A nanobody against a bacterial HTH cro/C1-type domain-containing protein

Our target was a bacterial HTH cro/C1-type domain-containing protein, possibly just one domain of it, with this sequence: MAYTLNMTPTALKTWRKRNSYSQGRLAKILGVIPLTVSRWERGVRVIPSFLHLALRCLELEGGELKARVRKRKRR

Our starting binder was a nanobody of 116 residues, numbered sequentially rather than by an antibody scheme: QVQLQESGGGLVQAGGSLRLSCAASGNISSDDEMGWYRQAPGKEREFVAGIQDGYTDYADSVKGRFTISRDNAKNTVYLQMNSLKPEDTAVYYCAAYDDDTDAEYWGQGTQVTVSS

Backbone model:
């Protein structure tokens, strides 16, 4: 059984602010312009059904990056 | 509190040009999106053009004909509309979105009528 997750405008905005991204910074990472993120969050542009996967990837990379920094400091 | 006031609408012949202005009162950051929407009789309001942090985007129907710009010193956004067509006839609304407060602001609208 597989489900397609549909991220809502509110969920995207909440996630972005919780993770301390500006619309511009998140847009740069995702390869879009800030207006795209703003329009997704305002419900003016349809959010791609796969966006939640990209955001989850960012969460995992953030945790991975922090772990790598800690390992270097032990040395 | 932000208030938006549009100006520059009117009647113009097809192929002509108009320049809309939207003056914002209050504190709107250049990082916040401002844009133009339009609503023709019997239709839903649709996106026309937006500007945020120096980036611009346009609806497909107006690309190459309309140009949005912002003068941060005057806190004003412009919409230069060239090569106007009868289907561009609508009430044009200016909008601004304050990300920090999640507030949306809308102007009263200005009528643009393009005659054949």

The site was largely helical. On the target, Lys13, Arg16 and Lys17 formed one basic patch, near the acidic Glu41, and Arg39 and Arg42 formed another. Ile33, Pro34 and Leu35 offered a nonpolar stretch, while Ser22, Gln23, Gly24 and Ser38 completed the surface.

The nanobody's Glu33, in CDR1, paired with target Arg42. From CDR2, Gln52 and Tyr55 lay against the nonpolar stretch, and Asp57 paired with target Arg39. From CDR3, Tyr97 rested on target Arg42, while Asp99 and Asp102 met the first basic patch.

Every structure and outcome here was a computed view of the interface, not a laboratory result. In each round, a script edited the parent sequence, meaning the best design up to that point.

1. When we changed binder glycine 50 to aspartate and tyrosine 55 to glycine, the nanobody was predicted to bind far worse. Gly50 had only grazed target Leu35, while Tyr55 had covered target Ile33 and Pro34. The variant had no reliable placement. Putting a charge beside a leucine or removing the ring could each have been responsible, and we kept neither edit.

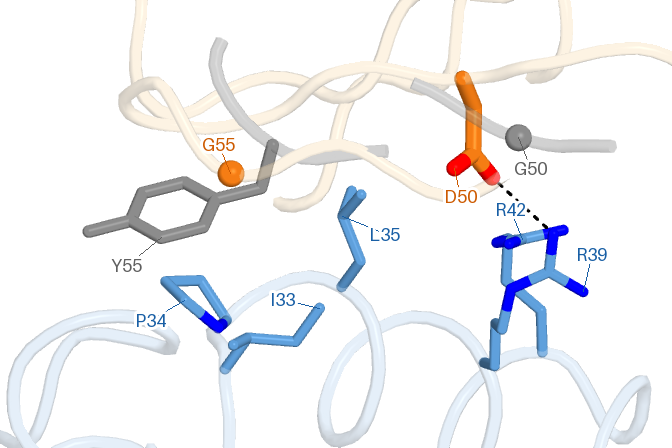
Glycine 50 to aspartate and tyrosine 55 to glycine, with old side chains gray, new ones orange, and target Ile33, Pro34, Leu35, Arg39 and Arg42 blue. In every panel, a dashed line is a polar contact in that particular model; the text counts only contacts that most of the models share.

2. Against the parent sequence, aspartate 53 to isoleucine was predicted to make a better binder. This CDR2 aspartate had made no lasting contact, whereas isoleucine settled against target Pro34, whose nonpolar ring presumably suited a hydrocarbon neighbour. Binder Glu33 also gained a salt bridge to target Arg39, although framework Tyr37 lost its hydrogen bond to target Arg42. We carried Ile53 forward.

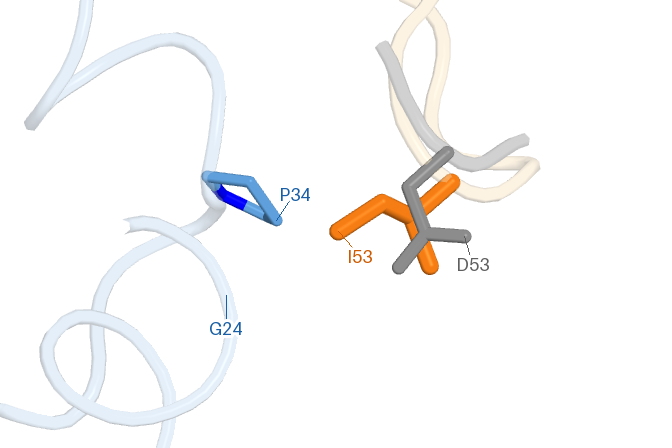
Aspartate 53 to isoleucine, with target Gly24 and Pro34.

3. After isoleucine 53 to tyrosine and tyrosine 97 to phenylalanine, the modelled interface was plausibly more stable. Binder Tyr53 reached target Gly24 as well as Pro34, and a flat ring can lie well against glycine's exposed backbone. Phe97 rested on target Arg42 as the tyrosine had, and binder Asp99 traded target Lys17 for Lys13. We could not divide the credit, and both edits entered the parent sequence.

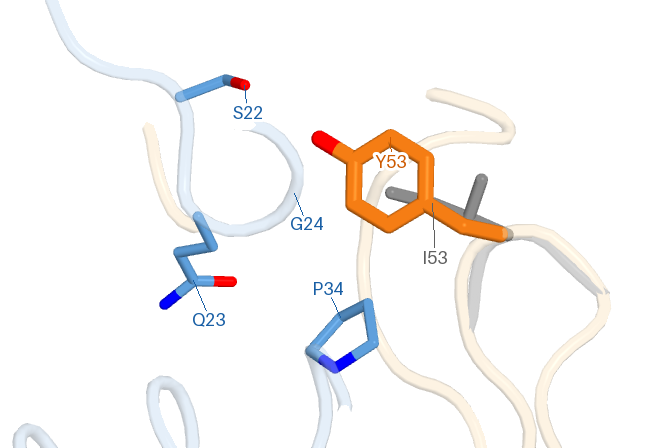
Isoleucine 53 to tyrosine, with target Ser22, Gln23, Gly24 and Pro34.

4. Following glycine 50 to threonine and phenylalanine 97 to leucine, predicted binding was sharply reduced, and no dependable complex emerged. Threonine may have crowded the binder's approach to target Leu35, or leucine may have been a poor substitute for the flat ring against target Arg42. We dropped both.

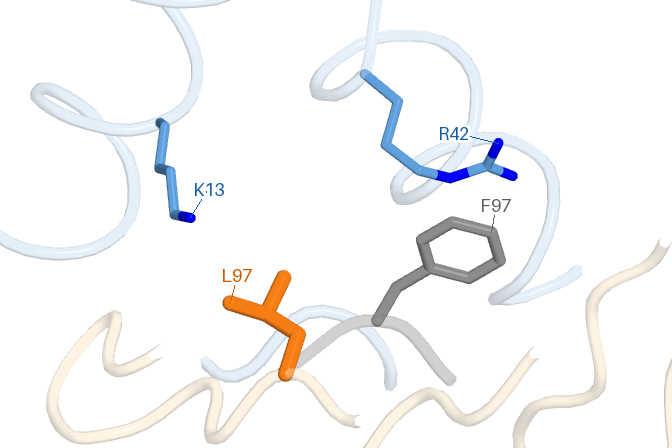
Phenylalanine 97 to leucine, with target Lys13 and Arg42.

5. The variant with aspartate 57 to alanine and phenylalanine 97 to tyrosine was far inferior to the parent sequence in predicted binding. It could not be placed with confidence, and we discarded it. Earlier designs had accommodated Tyr97, so suspicion fell on alanine, which could not replace binder Asp57's salt bridge to target Arg39.

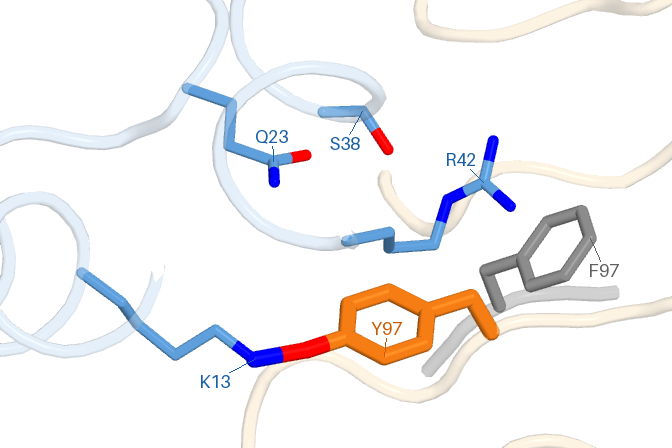
Phenylalanine 97 to tyrosine, with target Lys13, Gln23, Ser38 and Arg42.

6. For this binder, aspartate 99 to arginine with aspartate 102 to tyrosine was predicted to hinder binding severely. Both CDR3 aspartates had paired with target Lys13, and Asp99 also with target Arg16. The variant found no settled position, perhaps because it removed those acids and brought a positive charge to a basic patch. The parent sequence stood.

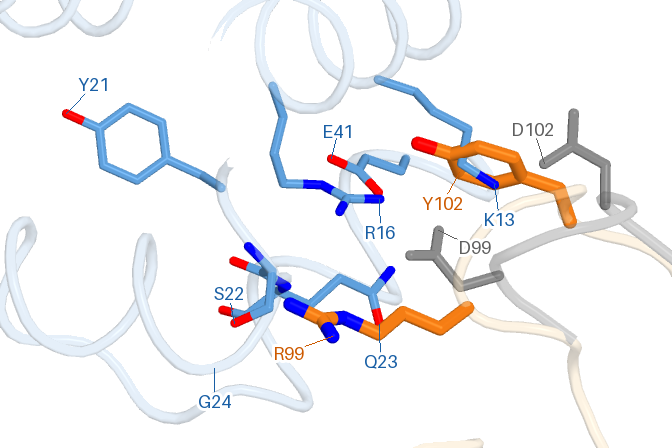
Aspartate 99 to arginine and aspartate 102 to tyrosine, laid onto the earlier pose, with target Lys13, Arg16, Tyr21, Ser22, Gln23, Gly24 and Glu41.

7. When tyrosine 53 went to arginine and aspartate 100 to glutamine, the nanobody was expected to bind much worse. Binder Arg53 kept contact with target Gly24 but lost Pro34, while position 100 only brushed target Lys17, before and after. Binder Asp99 also lost its salt bridge to target Lys13. Poorer proline coverage and a more positive binder may both have hurt, and we kept neither edit.

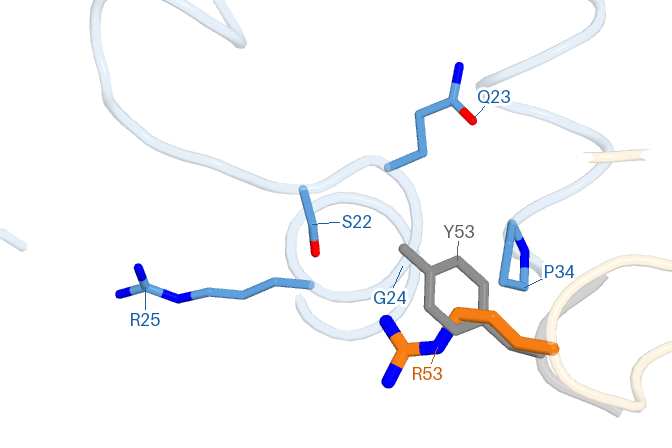
Tyrosine 53 to arginine, with target Ser22, Gln23, Gly24, Arg25 and Pro34.

8. Relative to the parent sequence, tyrosine 53 to leucine with phenylalanine 97 to glutamine was predicted to give a poorer binder. Leucine held target Pro34 but not Gly24, and glutamine still lay against target Arg42. Binder Asp99 switched from target Lys13 back to Lys17. Either ring may have been missed, so we retained both aromatics.

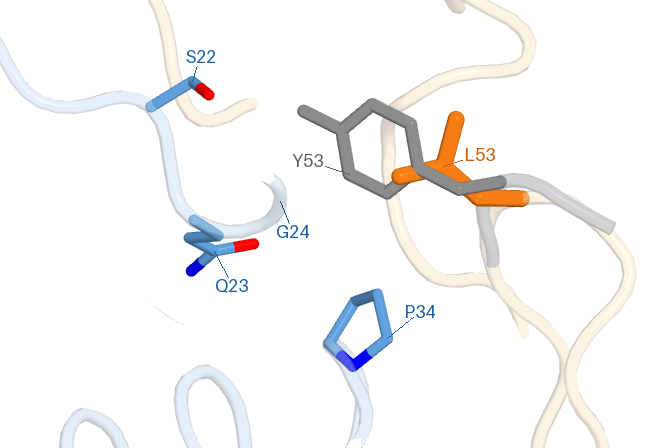
Tyrosine 53 to leucine, with target Ser22, Gln23, Gly24 and Pro34.

9. With tyrosine 53 to glutamine and aspartate 100 to asparagine, the computed interface was plausibly less stable. Binder Gln53 merely skimmed target Gly24 and Pro34, Asn100 stayed marginal to target Lys17, and Asp99 made the same lysine switch. Lost packing was a likely cause, though the lost charge could have contributed. We set the pair aside.

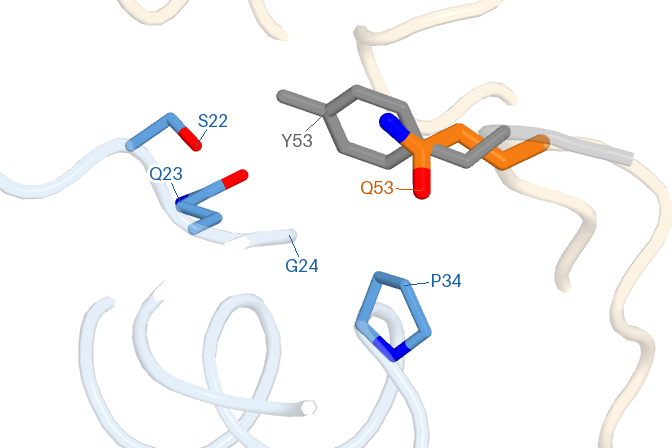
Tyrosine 53 to glutamine, with target Ser22, Gln23, Gly24 and Pro34.

10. Following tyrosine 55 to phenylalanine and aspartate 99 to glutamine, predicted binding was enhanced. Binder Phe55 still covered target Ile33 and Pro34. Gln99 gave up the aspartate's salt bridges but escaped its repulsion from target Glu41, and made hydrogen bonds involving backbone with target Arg16 and Gln23. The backbones of binder Asp100 and Thr101 now bonded to target Lys17 and Lys13, respectively. A neutral amide may have let the loop sit better, but neither edit was tested alone. Both joined the parent sequence.

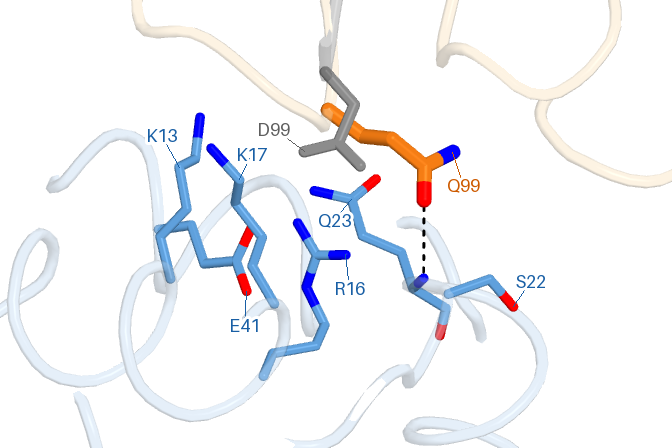
Aspartate 99 to glutamine, with target Lys13, Arg16, Lys17, Ser22, Gln23 and Glu41.

11. Set against the new parent sequence, glycine 50 to methionine with phenylalanine 97 to aspartate gave greatly inferior predicted binding. Methionine pressed on target Leu35, and Asp97 left target Arg42 for salt bridges with Lys13, Arg16 and Lys17, close to the like-charged Glu41. The nanobody shifted, its Glu33 losing its packing on target Leu35 and Ser38, and its Gln52 on target Pro34. The new charge pairs apparently could not compensate, and we dropped the variant.

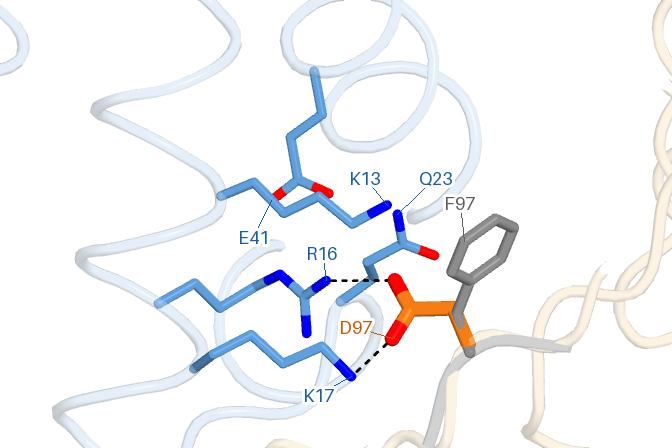
Phenylalanine 97 to aspartate, with the old binder laid onto the new pose beside target Lys13, Arg16, Lys17, Gln23 and Glu41.

12. Isoleucine 51 to leucine with aspartate 57 to glutamate was predicted to hinder binding greatly. Binder position 51 remained at the fringe of target Leu35. The longer Glu57 paired with target Arg45 as well as Arg39 but left Ile33, and binder Thr101 lost its bond to target Lys13. These contacts did not readily explain so large a drop. We kept neither edit.

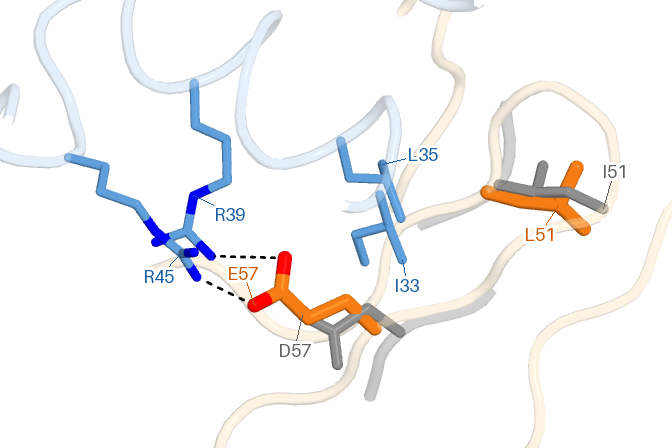
Isoleucine 51 to leucine and aspartate 57 to glutamate, with target Ile33, Leu35, Arg39 and Arg45.

13. When aspartate 57 alone was changed to serine, the nanobody was predicted to bind worse. The salt bridge to target Arg39 became a hydrogen bond, and packing on target Ile33 disappeared, although binder Glu33 picked up Arg39. Together with the glutamate variant, this suggested that both charge and fit mattered here. Asp57 stayed.

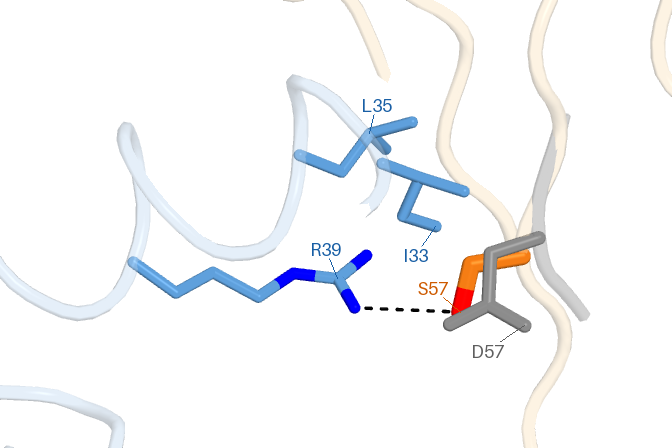
Aspartate 57 to serine, with target Ile33, Leu35 and Arg39.

14. Against the parent sequence, aspartate 102 to tyrosine with glutamate 104 to tyrosine was predicted to leave a much poorer binder. Tyr102 swapped a salt bridge with target Lys13 for a hydrogen bond to its backbone and packing on Lys13 and Lys17. Tyr104 lay on target Arg42, which the glutamate had scarcely reached, and binder Thr101 lost its bond to target Lys13. Extra packing seemingly could not replace the acids on this basic surface, so we discarded the pair.

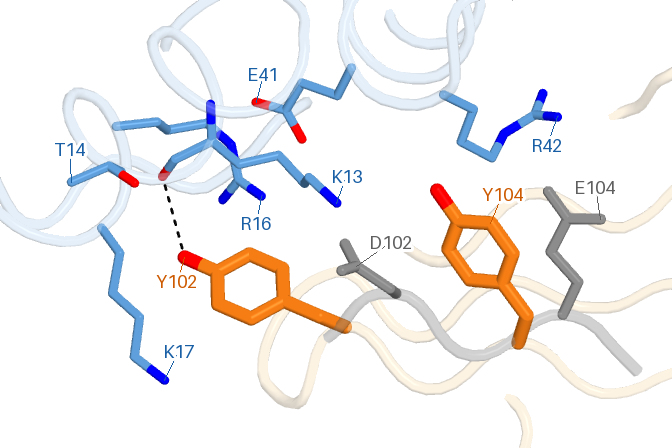
Aspartate 102 to tyrosine and glutamate 104 to tyrosine, with target Lys13, Thr14, Arg16, Lys17, Glu41 and Arg42.

15. After glutamate 33 to leucine and phenylalanine 55 to proline, the modelled interface was plausibly far less stable, with no trustworthy arrangement. Leucine could not reproduce binder Glu33's hydrogen bond to target Ser38 or salt bridge to Arg42. Proline removed the ring over target Ile33 and Pro34 and may have distorted CDR2. Neither edit was kept.

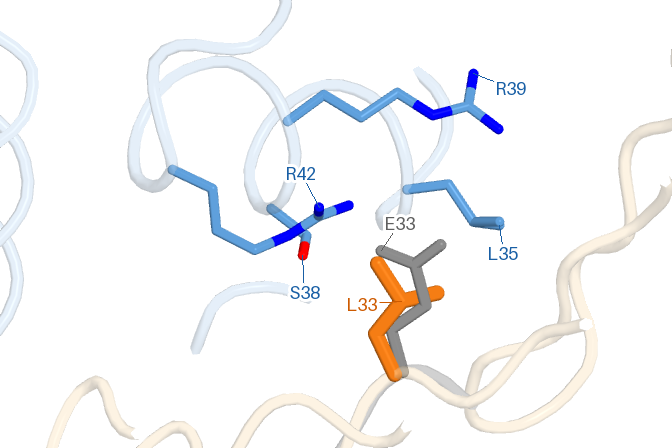
Glutamate 33 to leucine, laid onto the earlier pose, with target Leu35, Ser38, Arg39 and Arg42.

16. Following tyrosine 53 to histidine and aspartate 57 to proline, predicted binding fell steeply, and the placement became uncertain. Histidine offered target Gly24 and Pro34 a smaller, more polar ring, while proline removed the charge facing target Arg39 and constrained the binder's backbone. Either could have hurt, and the parent sequence remained.

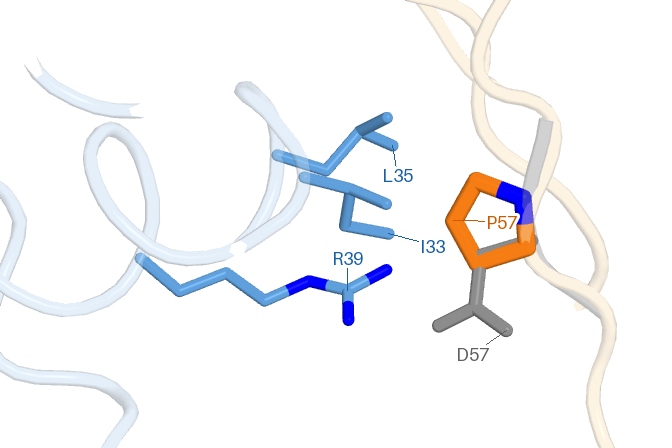
Aspartate 57 to proline, laid onto the earlier pose, with target Ile33, Leu35 and Arg39.

17. The threonine 101 to serine variant was essentially indistinguishable from the parent sequence in predicted binding. This binder position bonded to target Lys13 through its backbone in both cases, which probably made the methyl group dispensable. Binder Asp57 added packing on target Arg39 without evident benefit, and we stayed with threonine.

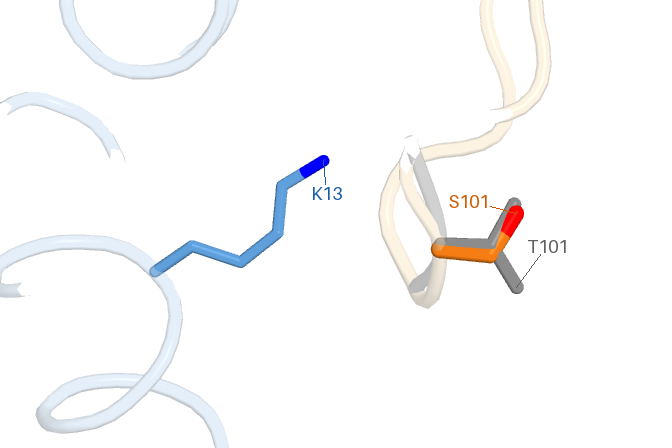
Threonine 101 to serine, with target Lys13.

18. For this binder, glycine 50 to lysine with aspartate 98 to tyrosine was predicted to hinder binding badly, and no convincing complex formed. The original residues had only grazed target Leu35 and Lys13, respectively, so lost contacts explained little. Added bulk, or more positive charge facing a basic target, may have been the trouble. We dropped both edits.

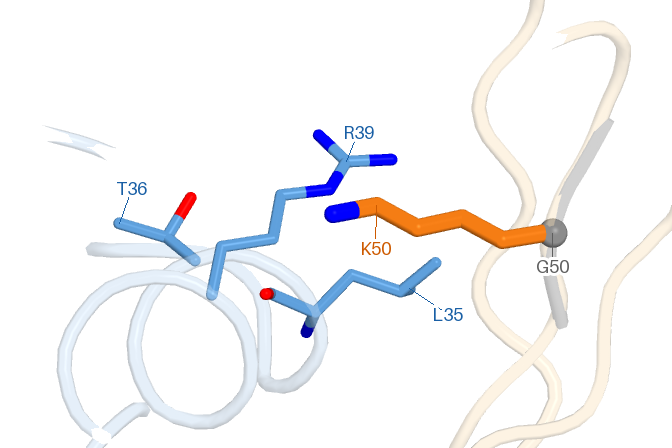
Glycine 50 to lysine, laid onto the earlier pose, with target Leu35, Thr36 and Arg39.

19. When glutamate 33 went to lysine and phenylalanine 55 to tyrosine, the nanobody was expected to bind far worse, and it had no well-defined position. Tyr55 had sat against target Ile33 and Pro34 in earlier designs, so the likelier cause was binder Lys33, which reversed the charge facing target Arg42. We kept the parent sequence.

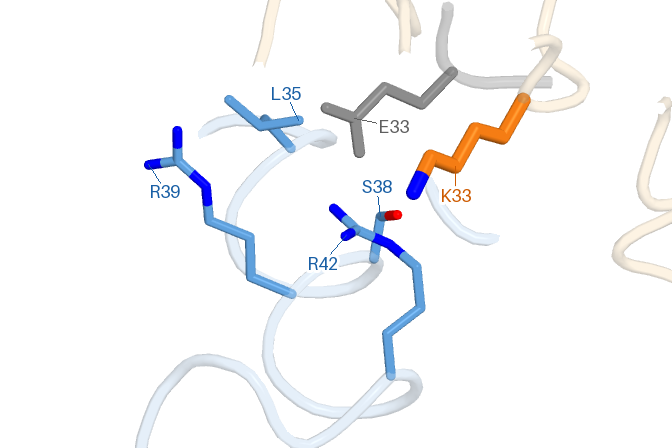
Glutamate 33 to lysine, with target Leu35, Ser38, Arg39 and Arg42.

The best design overall was therefore the one from round 10, carrying Tyr53, Phe55, Phe97 and Gln99. It was predicted to bind far better than the start, with moderate confidence in its interface. Its sequence was: QVQLQESGGGLVQAGGSLRLSCAASGNISSDDEMGWYRQAPGKEREFVAGIQYGFTDYADSVKGRFTISRDNAKNTVYLQMNSLKPEDTAVYYCAAFDQDTDAEYWGQGTQVTVSS

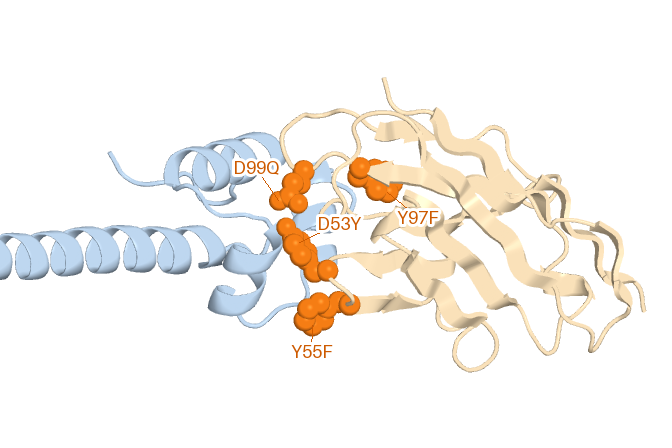
The whole final complex, with the target pale blue, the binder pale orange and the side chains that differ from the start as orange spheres.

So what did this target want? The predictions favored well-placed binder acids: Glu33 against target Ser38 and Arg42, the short Asp57 against target Arg39, and Asp102 against target Lys13. They favored aromatic rings at binder 53, over target Gly24 and Pro34, at 55, over target Ile33 and Pro34, and at 97, against target Arg42. Binder Gln52, bonded to target Gln23 and the Leu35 backbone, and framework Phe47, on target Arg39, also supported the interface but were never varied. Near target Glu41, the predictions leaned toward a neutral amide at binder 99, with the backbone of residues 99 to 101 engaging the basic patch.

They argued against adding positive charge, putting proline into CDR2, enlarging binder Gly50, or giving up packing for additional salt bridges. Because most edits came in pairs, those cautions were inferences, and the clearest evidence at single positions favored a residue able to pack on target Pro34 at binder 53 and aspartate over serine at binder 57.